Substitutions in a minibinder against a clostridial PTS EIIB domain

The surface that the binder covered on its target, a PTS EIIB type-3 domain-containing protein from Clostridia, was made of helices and neighbouring loops, with greasy side chains lying among polar and charged ones. Every structure and every change in binding described here came from a computational model of the interface, and none was measured.

Target sequence: MKKIVLLCNGGLSTGILVKKMKASADATSYDCEISAAPVADAEVVGAEADIILLGPQVRFQMEVVKKQVSCPVVSIDPMAYGTMNGEKVLNQARKEMGD

Starting binder, 66 residues: MRITKERRERILERFKKEQPEFYNTMVDILDEVEDLIALDEFLNILEDTFGGYYEEVKRVVLEALQ

In silico complex, binder last:
């Protein structure tokens, strides 16, 4: 089971995106856990994560986050985020994890 | 200013015409926010959502509400 964590400011839009990513995972029977956390929690949640996805609003903190975690850290494609394309974001994460 | 049902419809109609790529996202956001959300709270959600696209999205919203 893969653990995918989105780091963001923790808002309504992140909640919508996570819901759509979970729907895509369920539709394809992909065994994963998807959650969101504030960027301030990166070190703690990153210790358990297989990948960290950065929302576009916190992308500028990528270098700081990478120093705090050992898993891959990638920024979410801004168009995929703005269109709430859960399938595309999930596929981005799976590609980076080698799945 | 508050986002009434009528203002929601004007926003969505304008997005369908001017920024169709973001129309469904706008529907999703408007379905999740509380009724009569204040404009400034709504714009904060849009800034968080749209990032670098926010200024154009904001312009479309404000024009719909004129």
């Amino acid at each position: 089971m893969k653990k995918i964590v989105l780091l963001c400011n923790g808002g309504l839009s992140t909640g919508i995106l996570v819901k759509k990513m979970k729907a895509s995972a369920d539709a394809t029977s992909y065994d994963c856990e998807i959650s969101a956390a504030p960027v301030a929690d990166a070190e703690v949640v990153g210790a358990e994560a297989d990948i960290i996805l950065l929302g576009p609003q916190v992308r500028f903190q990528m270098e700081v986050v990478k120093k705090q975690v050992s898993c891959p850290v990638v920024s979410i494609d801004p168009m995929a985020y703005g269109t709430m394309n859960g399938e595309k974001v999930l596929n981005q994460a799976r590609k980076e994890m080698g799945d | 200013m508050r986002i009434t049902k009528e203002r929601r419809e004007r926003i969505l109609e304008r997005f369908k015409k001017e920024q169709p790529e973001f129309y469904n996202t706008m529907v999703d956001i408007l379905d999740e926010v509380e009724d009569l959300i204040a404009l400034d709270e709504f714009l904060n959600i849009l800034e968080d959502t749209f990032g670098g696209y926010y200024e154009e999205v904001k312009r479309v919203v404000l024009e719909a509400l004129q």

The binder's second helix lay against target L12, I16 and K20 and the stretch from target M79 to M84. Its third helix met target S13 and G82, and the following loop reached target P78 and M79. Below, residues belong to the binder unless marked as the target's. Each mutant was compared with the parent sequence, meaning the best design up to that point.

The first mutant combined F22E, D48G and T49V. F22 had rested on target M79, G82 and T83, while D48 and T49 both hydrogen bonded to target S13. Computed binding went down sharply, and the model could not place the binder with confidence. A charge on a largely nonpolar patch and the loss of the polar groups facing the serine were both plausible causes.

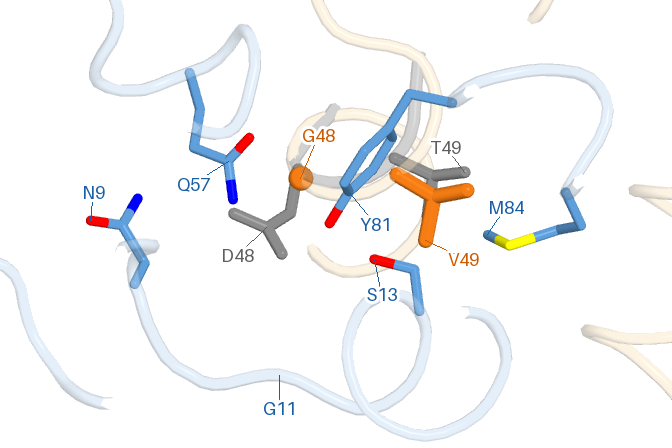
D48G and T49V on the parent's pose near target N9, S13 and Q57, with old side chains gray, new ones orange and target residues blue. Dashes in these pictures mark polar contacts in a single prediction; the text counts only contacts that most of the models share.

D31E lengthened an acidic side chain on the second helix that had no regular contact with the target. Predicted affinity was essentially unchanged. The glutamate found no partner either, which probably explained the indifference, and the parent sequence stayed.

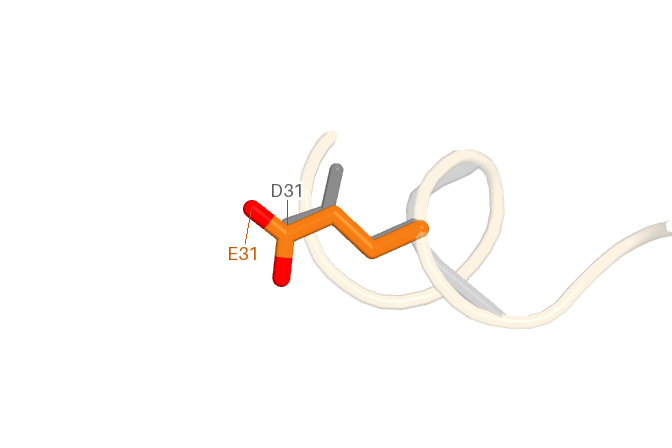
D31E, with no target residue near enough to be drawn.

D28I, E32L and F50R came next. D28 had touched target I16 and formed a salt bridge with target K20, E32 had lain against target L12 and I16, and F50 had covered target G82. This mutant was predicted to bind far worse and had no reliable pose. Isoleucine could not pair with the lysine, and arginine put a charge where a ring had been, but the effects could not be separated.

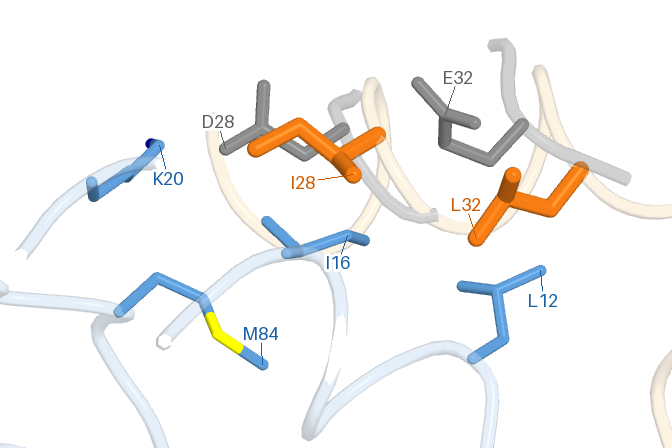
E32L and D28I on the parent's pose, beside target L12, I16 and K20.

Another mutant carried E32M, D48T and Y53F, changing the contacts with target L12 and I16, the hydrogen bond to target S13 and the ring on target P78 and M79, respectively. Computed binding held about level, so the parent sequence was kept. M32 touched the same residues as the glutamate, T48 made a backbone hydrogen bond to target Q57, F53 retained only target M79, and I45 now met target L12. Small gains and losses may have cancelled.

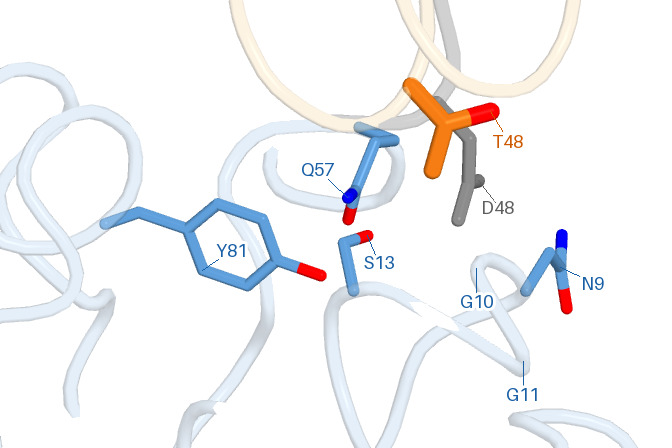
D48T near target N9, S13 and Q57.

T25N, D28E and D48E all kept polar side chains. T25 had hydrogen bonded to the backbone of target G82 and T83 and nestled against target G82 and M84, while the aspartates had paired with target K20 and S13. Predicted affinity was much lower, with no dependable placement of the binder. Polar contacts are sensitive to distance and angle, so even the right charge on a longer side chain may have fitted poorly.

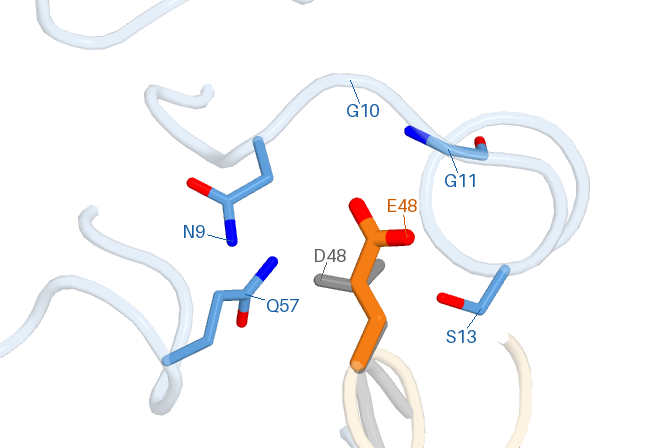
D48E on the parent's pose, near target N9, S13 and Q57.

In the loop after the third helix, G52D was paired with Y53F. G52 had made no lasting contact, and Y53 had lain on target P78 and M79. The pair was predicted to bind better and became the parent sequence. F53 kept the tyrosine's contacts and D52 just reached target R59, although D48 lost its hydrogen bond to target S13. An acid near the arginine was a reasonable explanation, but neither substitution was tested alone.

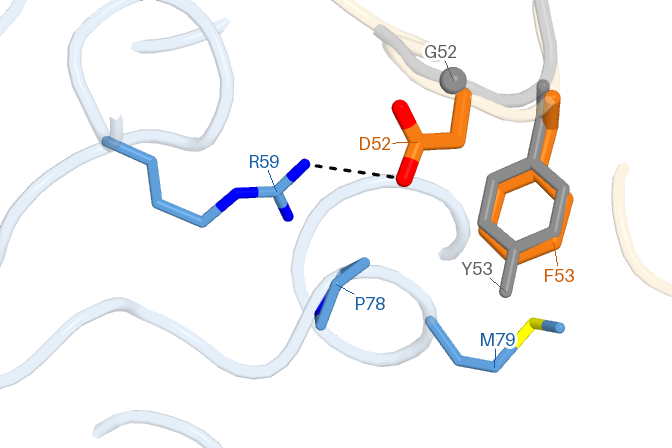
Y53F and G52D with target R59, P78 and M79.

D28W and I29V replaced the aspartate that met target I16 and K20 and the isoleucine that touched target L12. Computed binding fell steeply, and the binder's position became uncertain. Tryptophan offered bulk but no charge for the lysine, while the shorter valine may have fallen short of the leucine.

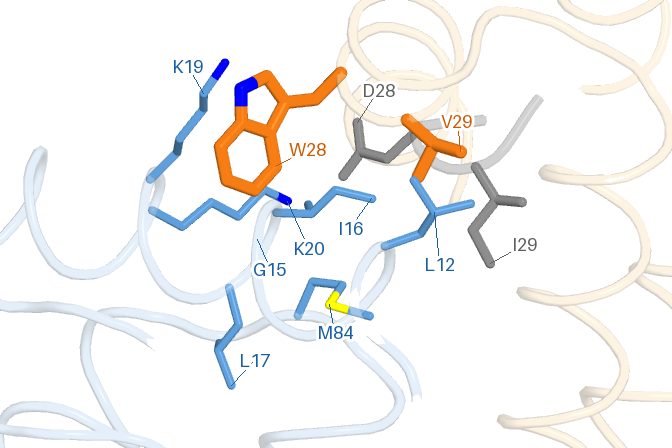
D28W and I29V near target L12, I16 and K20.

T25N appeared again, with D28S and D52E. T25 had held the backbone of target G82 and T83 and touched target M84, D28 had met target I16 and K20, and D52 had grazed target R59. Together the substitutions were expected to hurt greatly, and no trustworthy complex emerged. Asparagine lacks threonine's hydroxyl and methyl, and serine cannot form a salt bridge, so either might have contributed.

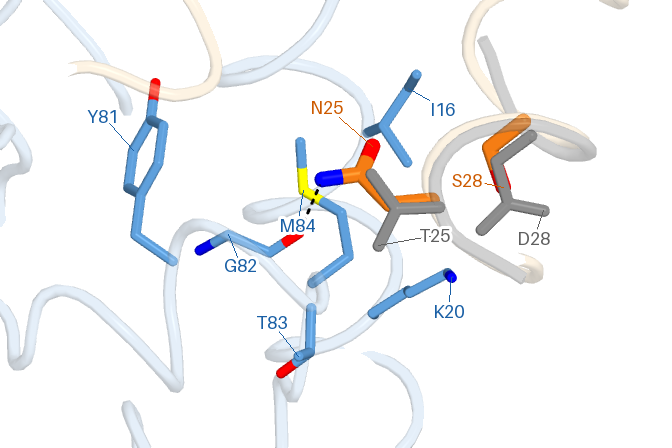
T25N and D28S near target I16, K20, G82, T83 and M84.

D28A, made alone, trimmed the residue touching target I16 and K20 to a methyl group. Predicted affinity was lower. Alanine still touched target I16, but the salt bridge was gone, which suggested that the charge pair was useful. The loss was smaller than in the combinations that changed D28, hinting that they had other problems too.

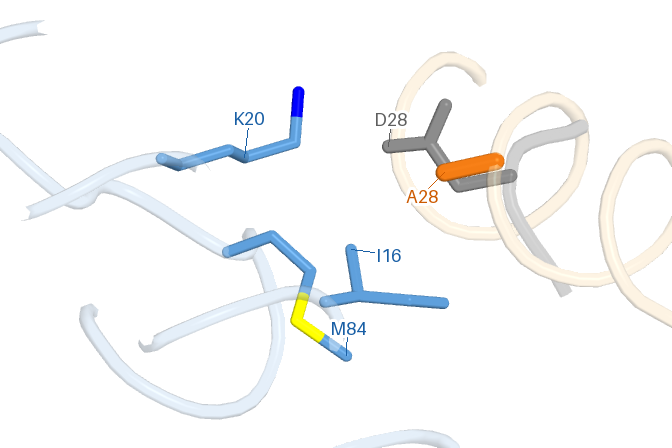
D28A with target I16, K20 and M84.

E32D shortened the side chain lying on target L12 and I16 while keeping its charge. Computed binding went down. Aspartate touched the same residues, so the contacts alone did not explain the result. Since methionine had been tolerated here in a combination, length may have mattered more than charge: glutamate and methionine both offer more hydrocarbon to a greasy surface.

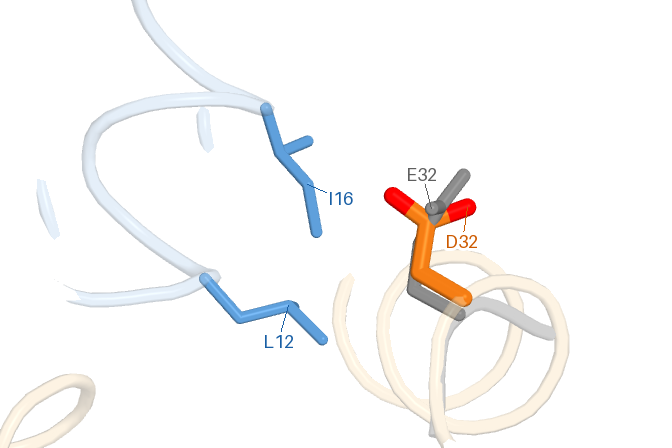
E32D beside target L12 and I16.

G51F put an aromatic ring at a loop position that had no consistent contact with the target. Predicted affinity was much higher, and this became the parent sequence, carrying G52D and Y53F as well. F51 settled against target P56 and Q57, and D52 gained contact with target P78, although T49 lost its hydrogen bond to target S13. Aromatic rings stack well against proline, and this one probably covered surface that glycine had left unused.

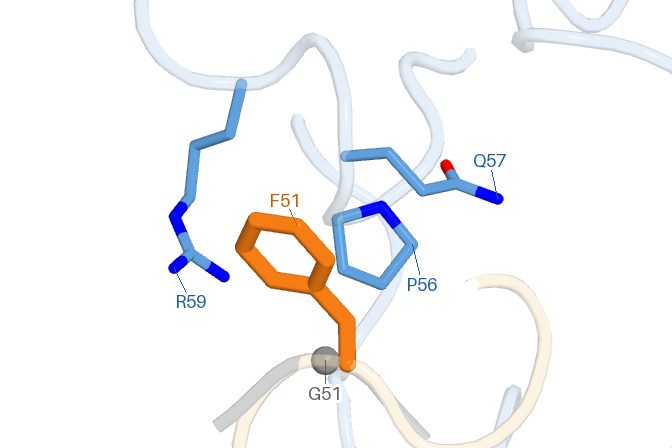
G51F with target P56, Q57 and R59.

F50L and F51I exchanged the rings on target G82 and on target P56 and Q57 for branched aliphatic side chains. The mutant was predicted to bind far worse, and the model settled on no convincing arrangement. Both positions were still hydrophobic, so size or a flat shape seemed to matter at one or both.

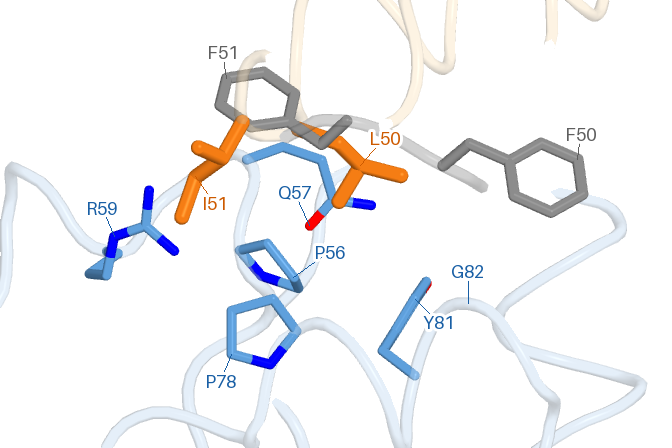
F50L and F51I on the parent's pose, near target P56, Q57 and G82.

F22T, I29M and D48A were then combined. F22 had covered target M79, G82 and T83, and I29 had been near target L12 in the starting design. In this parent sequence, D48 hydrogen bonded to target S13 and Q57 and also lay against the glutamine. Computed binding dropped a long way, leaving the pose in doubt. Losing the ring and losing the aspartate's side-chain hydrogen bonds were each credible causes.

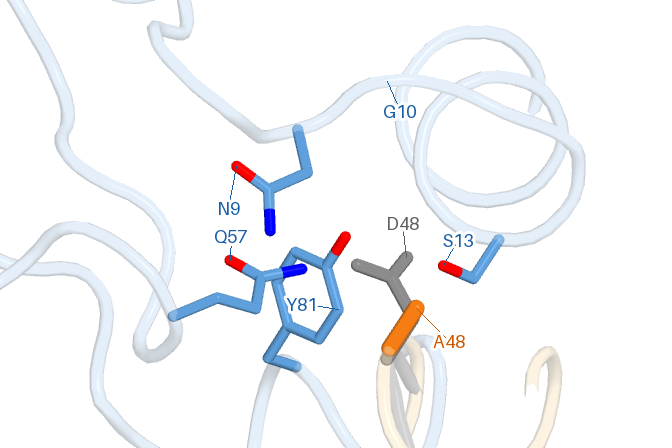
D48A on the parent's pose, near target N9, S13 and Q57.

F22L with D48T revisited the ring on target M79, G82 and T83 and the aspartate bonded to target S13 and Q57. Predicted affinity was far lower. L22 only brushed target G82 and T83 and no longer reached target M79. T48 kept the backbone hydrogen bond and packing with target Q57 but lost the side-chain bonds. D48T had been tolerated earlier, which cast suspicion on F22L, though that had been in a different combination and parent sequence.

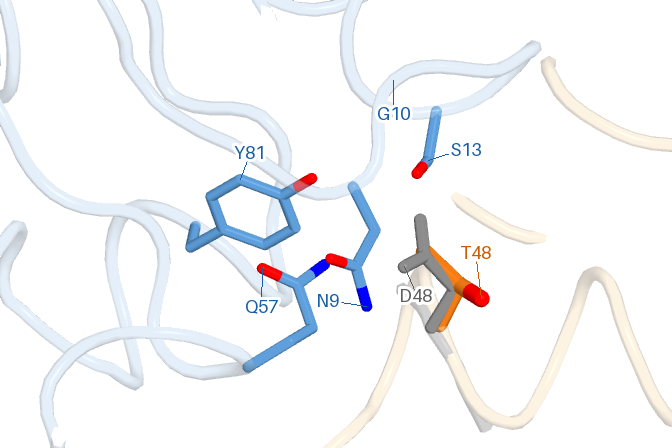
D48T with target N9, S13 and Q57.

F53Q swapped the ring on target P78 and M79 for a flexible polar side chain. This single substitution was expected to hurt severely. Glutamine scarcely touched target M79, and both it and D52 were out of contact with target P78. The ring apparently covered this nonpolar patch and may also have held the neighbouring loop in place.

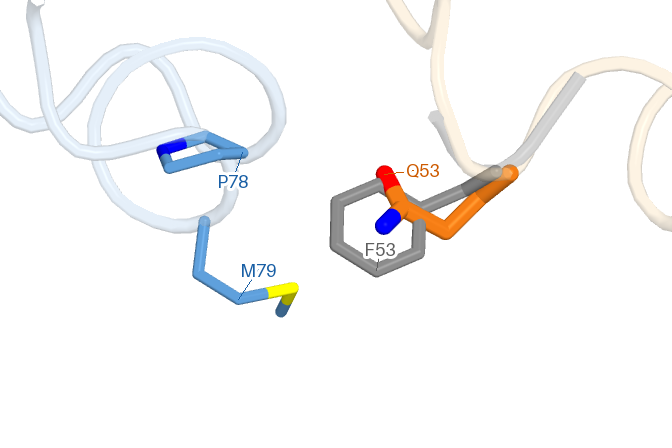
F53Q beside target P78 and M79.

T49S removed just a methyl group from a residue that now lay against target S13 without hydrogen bonding to it. Computed binding went down drastically, and the binder could no longer be positioned reliably. The hydroxyl remained, so the methyl presumably provided a close fit or steadied the side chain, though the modest contact gave little warning of so large an effect.

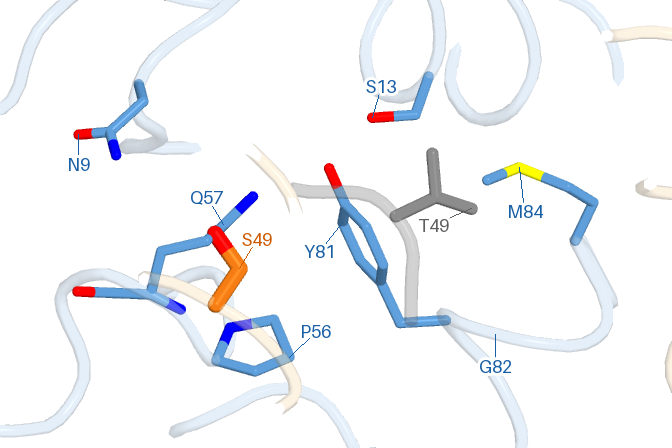
T49S on the parent's pose, near target S13, Y81 and G82.

The next mutant joined T25N, D48E and F51G. T25 had engaged target G82, T83 and M84, D48 had bonded to target S13 and Q57, and F51 had rested on target P56 and Q57. It was predicted to bind much worse, without a credible pose. Restoring glycine undid an earlier large gain, which likely accounted for part of the loss.

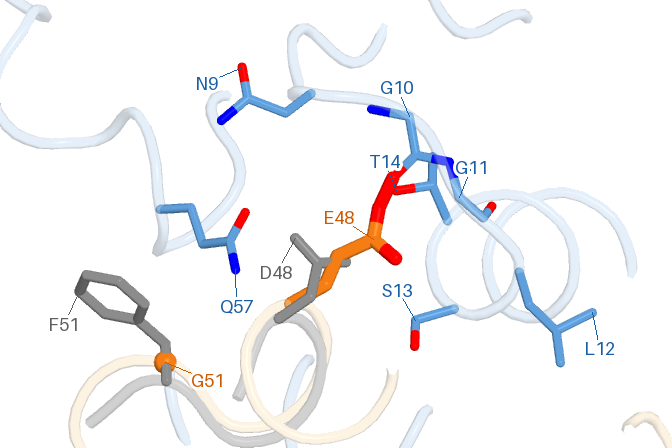
D48E and F51G, with target N9, S13 and Q57.

D35E, F53Y and E56D exchanged two acids that had no stable target contacts and returned tyrosine to the site on target P78 and M79. Computed binding went up, and all three passed into the parent sequence. Y53 kept the ring's contacts, the new acids still made none, and I45 gained contact with target L12. That contact had also appeared in a mutant with no net change, so the source of the gain remained unclear.

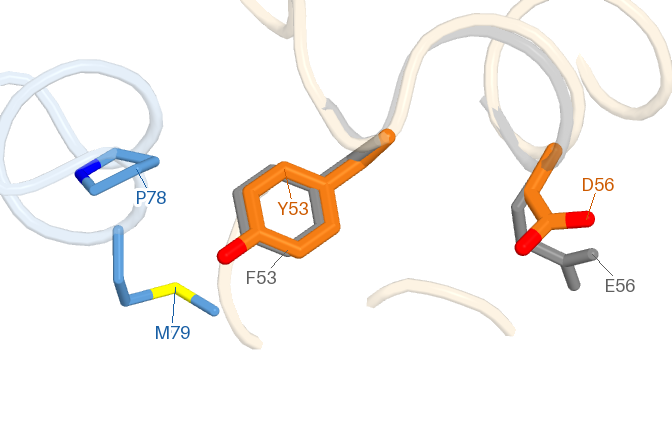
F53Y and E56D, with target P78 and M79.

V33T, D52F and Y53V were made together. V33 had lightly touched target L12, D52 had lain on target P78 and by now formed a salt bridge with target R59, and Y53 had covered target P78 and M79. Predicted affinity was a great deal lower, and the parent sequence stayed. T33 still grazed target L12 and F52 still met target P78, but the salt bridge vanished and V53 lost hold of the target. The missing ring at 53 echoed F53Q, and the lost charge pair may have added to the cost.

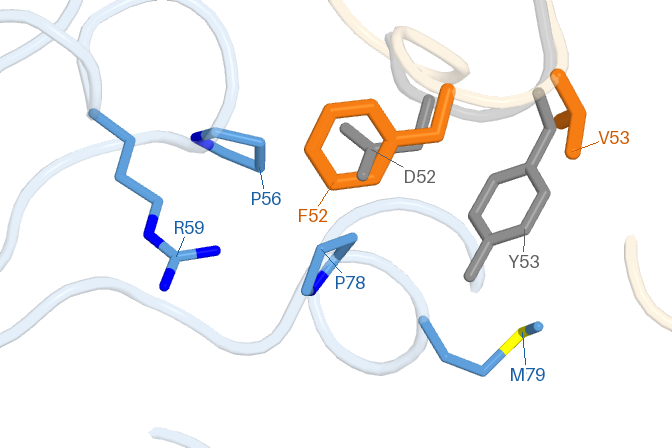
D52F and Y53V near target R59, P78 and M79.

The best design overall carried D35E, G51F, G52D and E56D, with position 53 back at its original tyrosine. It was predicted to bind far better than the starting binder, and its interface was modelled with confidence.

Final sequence: MRITKERRERILERFKKEQPEFYNTMVDILDEVEELIALDEFLNILEDTFFDYYEDVKRVVLEALQ

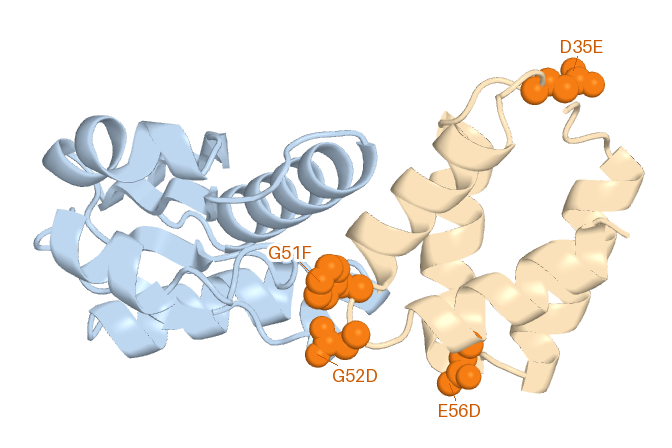
The whole final complex, with the target pale blue, the binder pale orange and side chains that differ from the start shown as orange spheres.

Against this target, the predictions favored aromatic rings on the nonpolar patches. The clearest cases were phenylalanine at 51 on target P56 and Q57, and tyrosine or phenylalanine at 53 on target P78 and M79. F22 on target M79, G82 and T83 and F50 on target G82 also seemed worth keeping, although they were changed only in combinations.

Around the rings, the predictions favored polar residues of the right size and charge: aspartate at 28 for target K20, threonine at 49 against target S13, and a long side chain such as glutamate at 32 over target L12 and I16. Support was less direct for aspartate at 52 near target R59, threonine at 25 on the backbone of target G82 and T83, and aspartate at 48, which ended up hydrogen bonded to target N9 and, through a backbone bond, to target Q57. The changes to avoid were replacing the rings with smaller or polar side chains, removing the acids that faced the target's basic residues, and shortening side chains 32 and 49, where even one carbon less lowered computed binding.